The target is endoribonuclease YoeB from Bacilli.

Target sequence: MSVWKVRAHRVIRKEHIPLLEKAGLKKDFDEIVEALKENPFANIRRQEKLSPKSRGLYSMRINNKHRVVYSINKKDKEVTIFAAWSHYEKNMPKS

Starting antibody Fv, each chain numbered sequentially: VH: QVQLVQSGAEVKKPGASVKVSCKASGYIFTDYDINWMRQAPGQGLEWMGWIFTELGLSTYADKFQGRVTFTLDTSISTAYMELSRLRSDDTAVYYCARDEDAIDISVFDYWGQGTLVTVSS VL: DVVMTQSPLSLPVTLGQPASISCRSSQSLLDSFGRNLLHWYLQKPGQSPQLLIYLASNRASGVPDRFSGSGSGTDFTLKISRVEAEDVGVYYCMQDLTSPNTFGQGTKLEIK

Co-folded model of the target and the binder:
């Protein structure tokens, strides 16, 4: 029984989903969303905790180029997706 | 009580860059995203992009990709927009605006006063 | 990009009379949750824009109830039941469905 709520930053709806659709990758994104609803700790699609680990960010791969970046709130059983296009962690500001 | 105060007007030559600041007060800066818009004289509004203040990540409208950069100094609750390789058609009033919804819809509830950037040879 | 088309572009109105502004999008603005991702702003002369209506029909805080929004999908309307002098300015619709966010051309409301 799925008990995790998955929500997404506006950039997912407004930018990343249209790009994924054009690239034929929407199905892969949807599979990740369904997996996050069931168990955001599932070790699939090369899940990893991103550096710096204090930010509490995780990723799962859509393909070699693109990843879903998300956070997990255990108390509220909620996942928040922040990115679904490109290597988002490499573009993070240093401070 | 919420206020966004922008830096003053600028006059620039073609090819130069401009950096506009937007200082926020009256709320927790990193709880809300900042959007940038511009308005050419006598024209309508144009969205340039936004910066996710919590993570410092930016999205730029394709038209500005490669020429605009959004940055933050969270220690002074300030967002910056830098536009490079200026052209005369970049002459506009530039606005910052706070995104009322922290995550989902883009609703700009508070706007800065605007910064006129004039590009002339 | 989603194109937003407003009409009329110029709207002279007699004080106390109703006003109606149309906004049409090049694609449906309904999202998967049934929301219409369309917002209205007013820019009074010499001022920054201010939010009037969000999600097609919800008045922002402090906006008088003479302002109302309606419509769905591709066709939206902003109505002012009785125009007051303080309503002068340029009205913009903005779509929030996809990036880039795009505004209509603006409707300039003037008192005759």
């Amino acid at each position: 029984m799925s008990v995790w709520k998955v929500r997404a930053h506006r950039v997912i709806r407004k930018e990343h989903i249209p790009l994924l659709e054009k690239a034929g990758l929407k199905k892969d994104f949807d599979e990740i969303v369904e997996a996050l609803k069931e168990n955001p700790f599932a070790n699939i699609r090369r899940q990893e905790k991103l550096s710096p680990k204090s930010r509490g960010l995780y990723s799962m791969r859509i393909n070699n180029k693109h990843r879903v970046v998300y956070s997990i709130n255990k108390k509220d059983k909620e996942v928040t997706i922040f990115a679904a296009w490109s290597h988002y962690e490499k573009n993070m500001p240093k401070s | 009580q919420v206020q966004l105060v922008q830096s003053g007007a600028e006059v620039k030559k073609p090819g130069a860059s401009v950096k506009v600041s937007c200082k926020a007060s009256g709320y927790i800066f990193t709880d809300y995203d900042i959007n940038w818009m511009r308005q050419a004289p006598g024209q309508g509004l144009e969205w340039m992009g936004w910066i996710f203040t919590e993570l410092g990540l930016s999205t730029y409208a394709d038209k500005f990709q490669g020429r605009v950069t959004f940055t933050l100094d969270t220690s002074i609750s300030t967002a910056y927009m830098e536009l490079s390789r200026l052209r005369s058609d970049d002459t506009a009033v530039y606005y910052c605006a706070r995104d009322e919804d922290a995550i989902d819809i883009s609703v700009f509830d508070y706007w800065g006063q605007g910064t006129l950037v004039t590009v002339s040879s | 990009d989603v194109v937003m088309t407003q009409s009329p572009l110029s709207l002279p109105v007699t004080l106390g009379q109703p006003a109606s502004i149309s906004c049409r999008s090049s694609q449906s603005l309904l999202d998967s949750f049934g929301r219409n991702l369309l917002h209205w702003y007013l820019q009074k002369p010499g001022q920054s824009p201010q939010l009037l209506i969000y999600l097609a029909s919800n008045r922002a805080s402090g906006v008088p109830d003479r302002f109302s929004g309606s419509g769905s999908g591709t066709d939206f309307t902003l109505k002012i039941s009785r125009v007051e002098a303080e309503d002068v300015g340029v009205y913009y619709c903005m779509q929030d469905l996809t990036s880039p966010n795009t505004f209509g051309q603006g409707t300039k409301l003037e008192i005759k």

All structures and binding effects here are computed predictions, not measurements.

## Round 1: Heavy 52, 101 and 103

What comes of glutamine in place of heavy Phe52, serine in place of heavy Asp101 and asparagine in place of heavy Ile103? Phe52 rests against target His9 and Phe82, Asp101 has no steady partner, and Ile103 contacts target Arg7, His9 and Arg10.

Predicted binding improves greatly, making this the reference, the design that further changes build on. Gln52 keeps the packing and adds hydrogen bonds to His9 and the Phe82 backbone, Ser101 grazes the target, and Asn103 bonds to Arg10 through its backbone. The added polar contacts may help, though no change is isolated.

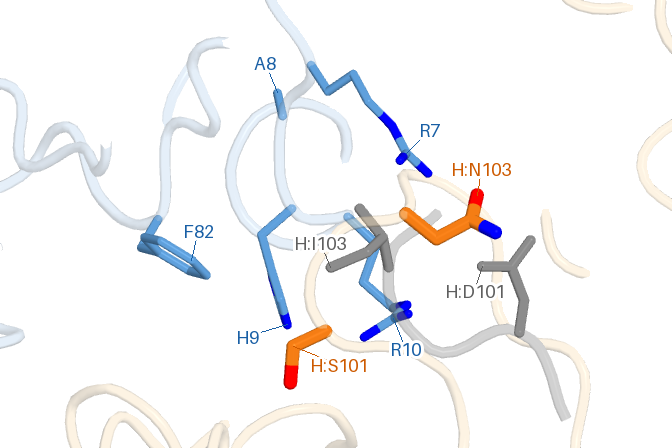
Heavy Ile103 to asparagine and Asp101 to serine, old side chains gray and new ones orange, with target Arg7, His9 and Arg10 in blue. Each close-up shows one of several predicted models, with close polar atoms joined by dashes; a bond that most other predictions lack is treated as absent in the text.

## Round 2: Heavy 102

Heavy Ala102 touches target Thr80, and its backbone bonds to target Arg7. Would tryptophan in its place loosen the hold?

Yes, the predicted hold is far weaker. Tryptophan lies against Arg7 instead, and heavy Asp104 loses its backbone bond to target Ala8, suggesting that the bulky ring displaces the loop.

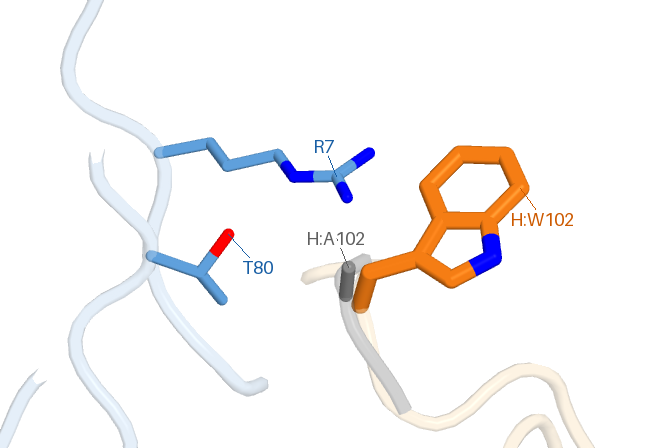
Heavy Ala102 to tryptophan, beside target Arg7 and Thr80.

## Round 3: Light 96

Light Asp96 forms salt bridges with target Arg13 and Lys14. Is tryptophan in its place a good idea?

No, predicted affinity drops sharply. No reliable pose emerges, but removing an acid between two positive charges is probably costly.

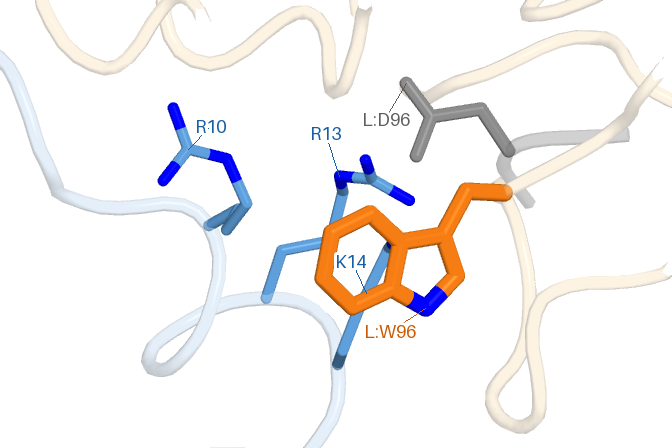
Light Asp96 to tryptophan, overlaid on the earlier pose near target Arg13 and Lys14.

## Round 4: Heavy 33 and 58, light 97

Heavy Asp33 engages target His9 and Arg10, heavy Ser58 has no steady contact, and light Leu97's backbone bonds to target Arg13. With tryptophan, glutamate and phenylalanine in their respective places, is binding stronger or weaker?

Much weaker, by prediction. The pose is uncertain, though losing Asp33's salt bridge to Arg10 is a plausible cause.

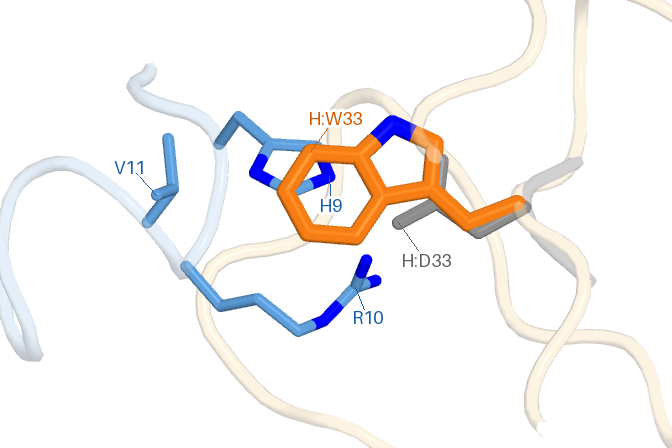
Heavy Asp33 to tryptophan, overlaid on the earlier pose near target His9 and Arg10.

## Round 5: Heavy 55, 57, 58 and 106

Is it harmful to put isoleucine, valine, arginine and phenylalanine in place of heavy Leu55, Leu57, Ser58 and Ser106? The leucines cover hydrophobic target residues, including Phe82 and Tyr88, while Ser106 hydrogen-bonds to target Arg10.

Yes, severe harm is predicted. Without a dependable pose, the cause stays open.

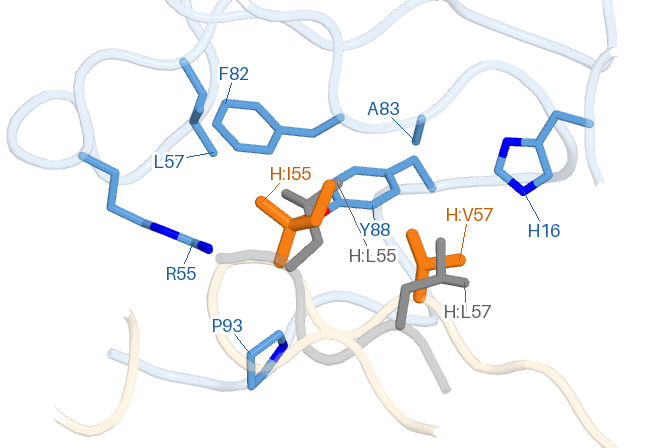
Heavy Leu55 to isoleucine and Leu57 to valine, near target Phe82 and Tyr88.

## Round 6: Heavy 35

Heavy Asn35 makes no steady target contact. What does aspartate in its place do?

Predicted binding improves, and this becomes the reference. Asp35 has no steady partner either, so contacts don't explain the gain. Longer-range attraction to the target's basic residues is one possibility.

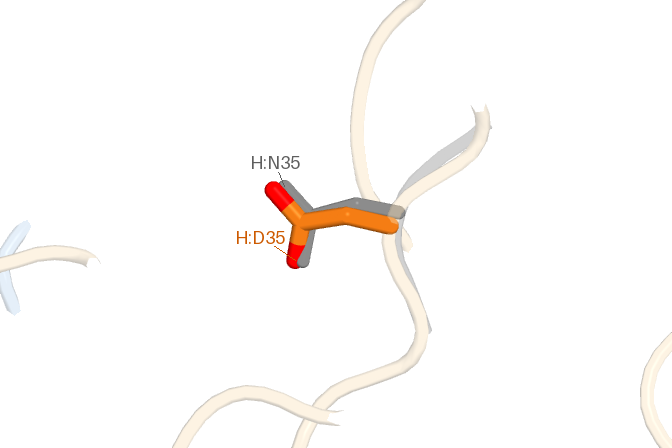
Heavy Asn35 to aspartate, with no target residue close enough to draw.

## Round 7: Heavy 52, 101 and 106

Would phenylalanine, aspartate and glutamine in place of heavy Gln52, Ser101 and Ser106 compromise the hold? Gln52 contacts target His9 and Phe82, Ser101 only brushes the surface, and Ser106 bonds to target Arg10.

Yes, the computed hold weakens greatly, with no clear pose. Phenylalanine cannot supply glutamine's hydrogen bond to the Phe82 backbone, which may contribute.

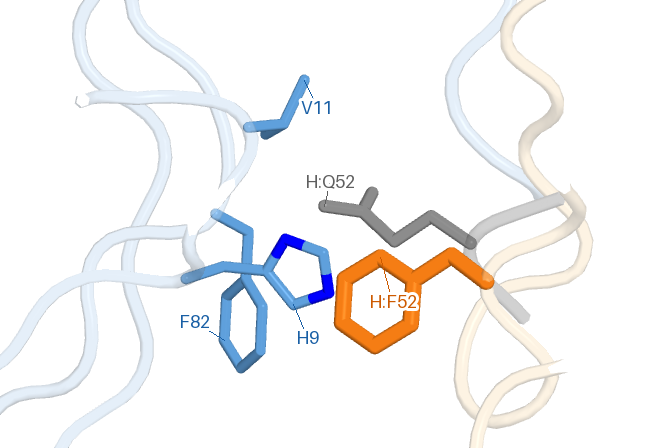
Heavy Gln52 to phenylalanine, near target His9, Val11 and Phe82.

## Round 8: Heavy 33, 55 and 99

Heavy Asp33 and Asp99 both pair with target Arg10, while heavy Leu55 covers the hydrophobic patch around target Phe82. How about arginine in place of Asp33 and isoleucine in place of the other two?

Predicted binding plunges. The pose is unresolved, but trading two acids for a base and a hydrocarbon probably repels Arg10.

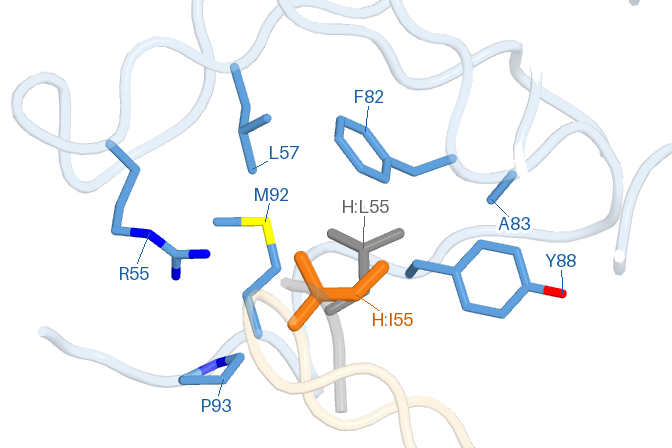
Heavy Leu55 to isoleucine, overlaid on the earlier pose near target Phe82, Tyr88 and Met92.

## Round 9: Heavy 103

Heavy Asn103 holds target Arg10 through its backbone. Does isoleucine in its place make a stronger or weaker binder?

Neither: predicted binding is comparable, and the reference stays. The backbone-to-backbone bond survives, suggesting that round 1's gain owes more to heavy positions 52 or 101.

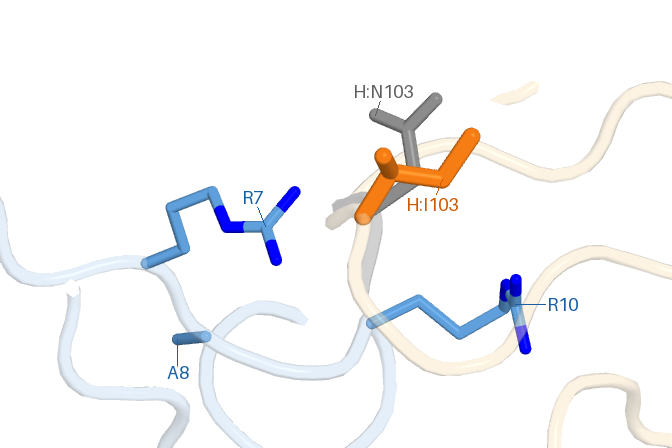
Heavy Asn103 to isoleucine, beside target Arg7, Ala8 and Arg10.

## Round 10: Heavy 102 and 106, light 37

Heavy Ala102 and Ser106 bond to target Arg7 and Arg10 respectively, and light Leu37 skims target Arg13. Would leucine, isoleucine and aspartate in their places hurt?

Yes, the expected loss is large. Asp37 gains a salt bridge to Arg13 and Leu102 meets target Arg7 and His9, but Arg10 loses its bonds to heavy Ser106 and Asp33. Those losses may outweigh the gains.

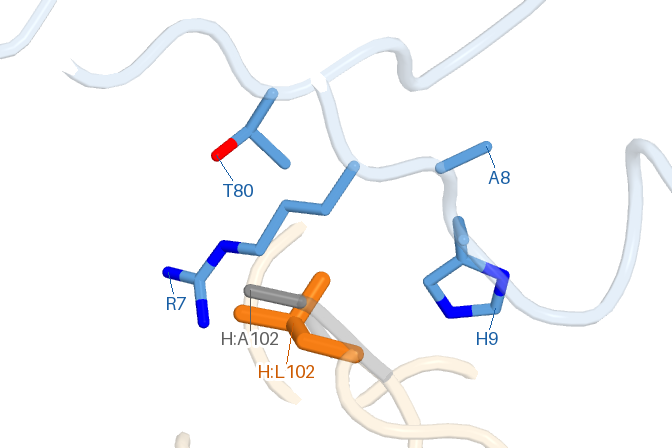
Heavy Ala102 to leucine, near target Arg7, His9 and Thr80.

## Round 11: Heavy 103 again

What is the effect of phenylalanine in place of heavy Asn103, whose backbone bonds to target Arg10?

Predicted binding suffers. Phe103 makes only glancing contact, and the loop loses backbone bonds to target Arg7, Ala8 and Arg10. Since isoleucine is tolerated, the ring's bulk is a likelier cause than its hydrophobicity.

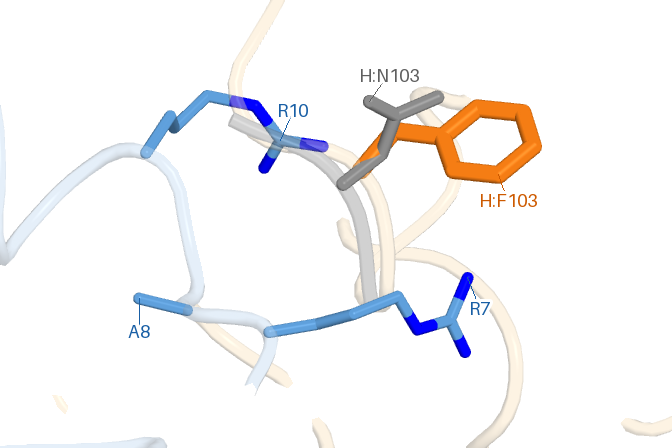
Heavy Asn103 to phenylalanine, beside target Arg7, Ala8 and Arg10.

## Round 12: Heavy 33, 54 and 102

Would threonine, tyrosine and glutamine in place of heavy Asp33, Glu54 and Ala102 weaken the grip? The acids pair with target Arg10 and Arg55 respectively, and Ala102 bonds to target Arg7.

Yes, the modelled grip is far weaker. Gln102 adds a hydrogen bond to Arg7, but both salt bridges disappear, and the one to Arg10 may be the costly loss.

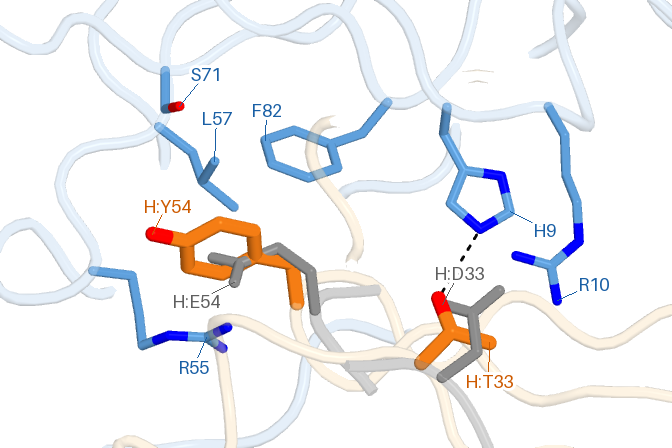
Heavy Glu54 to tyrosine and Asp33 to threonine, near target His9, Arg10, Arg55 and Phe82.

## Round 13: Heavy 55, 56, 101 and 102

Is it a good idea to put phenylalanines in place of heavy Leu55 and Gly56, glutamate in place of heavy Ser101 and tryptophan in place of heavy Ala102? Leu55 covers the hydrophobic patch, Ala102 bonds to target Arg7, and the others hardly reach the target.

No, predicted binding falls steeply, leaving no trustworthy pose. Trp102, damaging alone in round 2, could be enough to explain it.

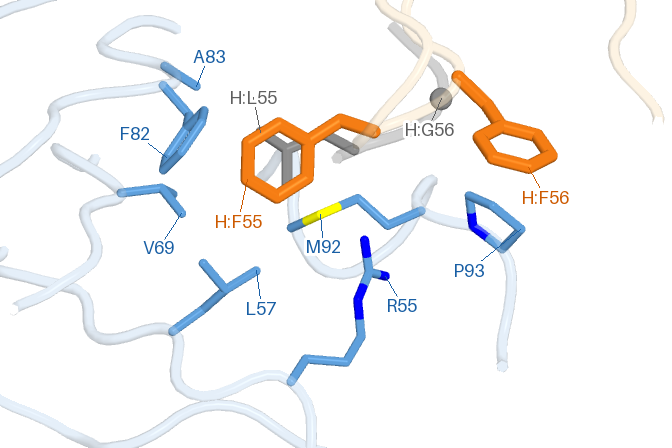
Heavy Leu55 and Gly56 to phenylalanine, near target Phe82, Met92 and Pro93.

## Round 14: Heavy 101, 102, 103 and 106

Is binding stronger or weaker with aspartate, glycine, isoleucine and asparagine in place of heavy Ser101, Ala102, Asn103 and Ser106? Ser101 grazes the target, Ala102 bonds to target Arg7, and the other two bond to target Arg10.

Weaker, the prediction says. The backbone bonds persist, while Asn106 hydrogen-bonds to target Lys14 instead of Arg10. That switch or glycine's flexibility might matter, but the contacts offer no clear explanation.

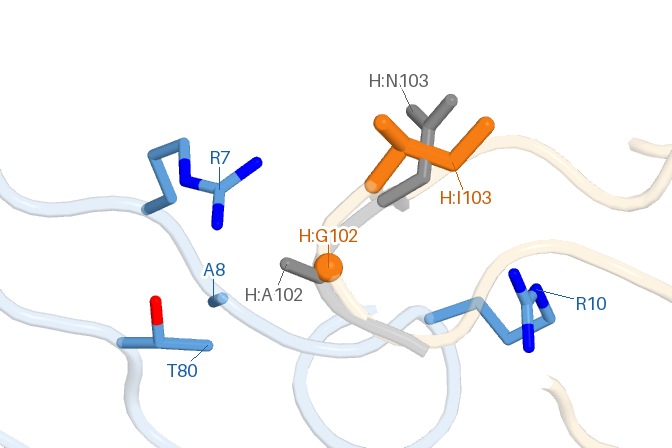
Heavy Asn103 to isoleucine and Ala102 to glycine, near target Arg7, Arg10 and Thr80.

## Round 15: Heavy 54

Heavy Glu54 forms a salt bridge with target Arg55 and leans on target Leu57 and Phe82. Is isoleucine in its place harmful?

No, it is predicted to help, and it joins the reference. Ile54 gives up the bridge but keeps the packing, so a nonpolar side chain probably suits these neighbours better. Round 12's tyrosine, accompanied by other changes, is no clean comparison.

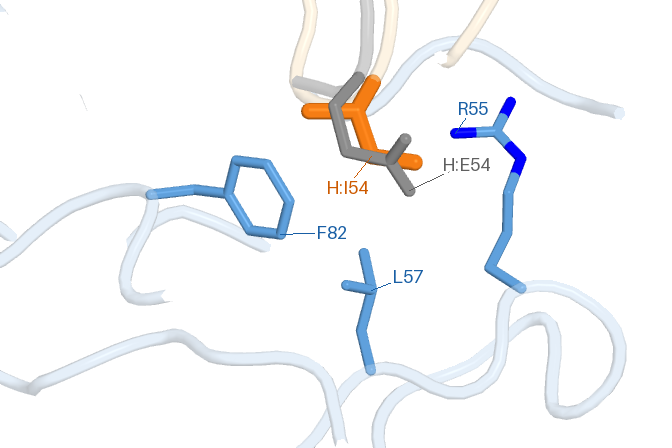
Heavy Glu54 to isoleucine, beside target Arg55, Leu57 and Phe82.

## Round 16: Heavy 33, 50, 59 and 105

What follows from asparagine, methionine, arginine and serine in place of heavy Asp33, Trp50, Thr59 and Ile105? Thr59 bonds to target Glu15, the others contact target Arg10, and Trp50 also covers target His9 and Val11.

Computed binding suffers greatly. Arg59 pairs with Glu15 and heavy Asp35 with Arg10, but Asn33 cannot form a salt bridge and Met50 scarcely reaches the target. Those losses probably dominate.

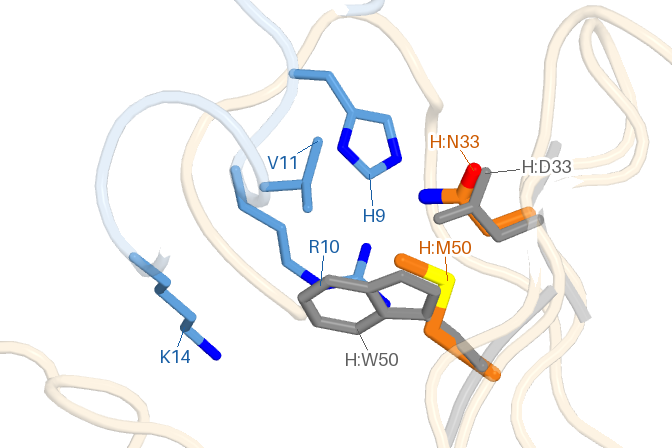
Heavy Trp50 to methionine and Asp33 to asparagine, near target His9, Arg10 and Val11.

## Round 17: Heavy 33, 52 and 104

Would glutamate, arginine and proline in place of heavy Asp33, Gln52 and Asp104 compromise binding? On the target, Asp33 holds His9 and Arg10, Gln52 holds His9 and Phe82, and Asp104 holds Ala8 and Arg13.

Yes, a large drop is predicted. Glu33 misses the Arg10 bridge despite its charge, and proline lacks the backbone hydrogen to offer Ala8. Arg52 keeps both partners, but nearby hydrophobic packing thins. Any of these could contribute.

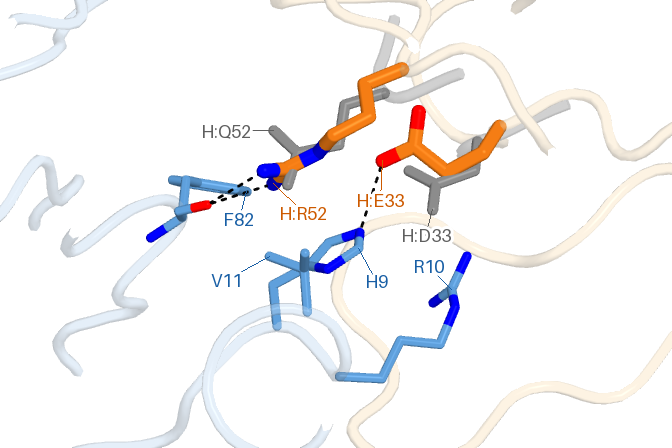
Heavy Gln52 to arginine and Asp33 to glutamate, near target His9, Arg10 and Phe82.

## Round 18: Heavy 57 and 105, light 99 and 101

How about alanine and leucine in place of heavy Leu57 and Ile105, with asparagine and aspartate in place of light Ser99 and Asn101? In order, the old residues touch target Tyr88, bond to target Arg10, brush target Lys14 and Glu15, and bond to Lys14.

Predicted affinity rises, making this the reference. Ala57 still meets Tyr88 and Leu105 makes little contact, while Asn99 bonds to Glu15, Asp101 pairs with Lys14, and heavy Asp35 pairs with Arg10. Better charge matching plausibly helps, though no single change can take the credit.

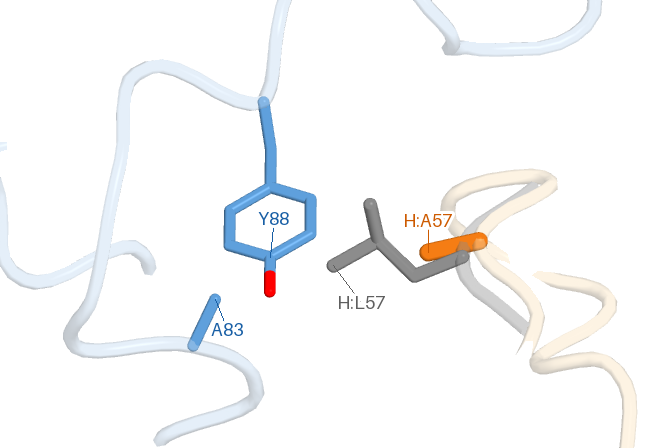
Heavy Leu57 to alanine, beside target Ala83 and Tyr88.

## What YoeB wants from a binder

Round 18's design is the best overall, with a confidently modelled interface and far better predicted binding than the start. It carries the changes from rounds 1, 6, 15 and 18.

Final sequence: VH: QVQLVQSGAEVKKPGASVKVSCKASGYIFTDYDIDWMRQAPGQGLEWMGWIQTILGASTYADKFQGRVTFTLDTSISTAYMELSRLRSDDTAVYYCARDESANDLSVFDYWGQGTLVTVSS VL: DVVMTQSPLSLPVTLGQPASISCRSSQSLLDSFGRNLLHWYLQKPGQSPQLLIYLASNRASGVPDRFSGSGSGTDFTLKISRVEAEDVGVYYCMQDLTNPDTFGQGTKLEIK

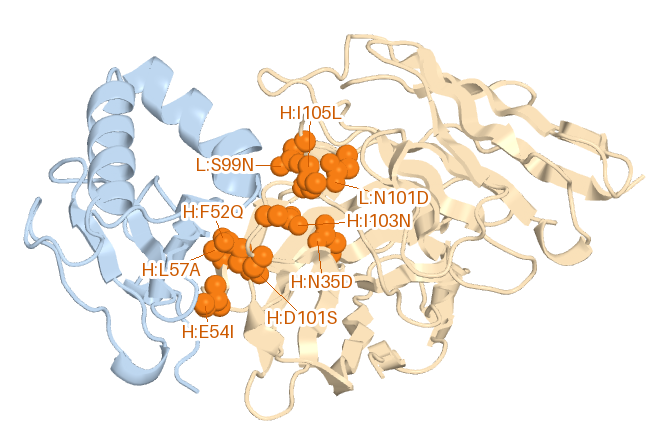
The final complex, with the target pale blue, the binder pale orange and side chains that differ from the start as orange spheres.

The predictions favor aspartates around the target's basic residues: heavy 33, 35 and 99 for Arg10, and heavy 104 with light 96 and 101 for Arg13 and Lys14. Near target His9 they favor broad packing from heavy Trp50 and hydrogen bonding from heavy Gln52. The patch around target Phe82 suits aliphatic heavy Ile54 and Leu55.

Heavy 102 to 104 hold on largely through their backbone, apparently helped by a small alanine at 102, with asparagine or isoleucine acceptable at 103. The predictions argue against large rings at heavy 102, heavy 103 and light 96, and against combinations that remove heavy Asp33, even when they add a salt bridge elsewhere.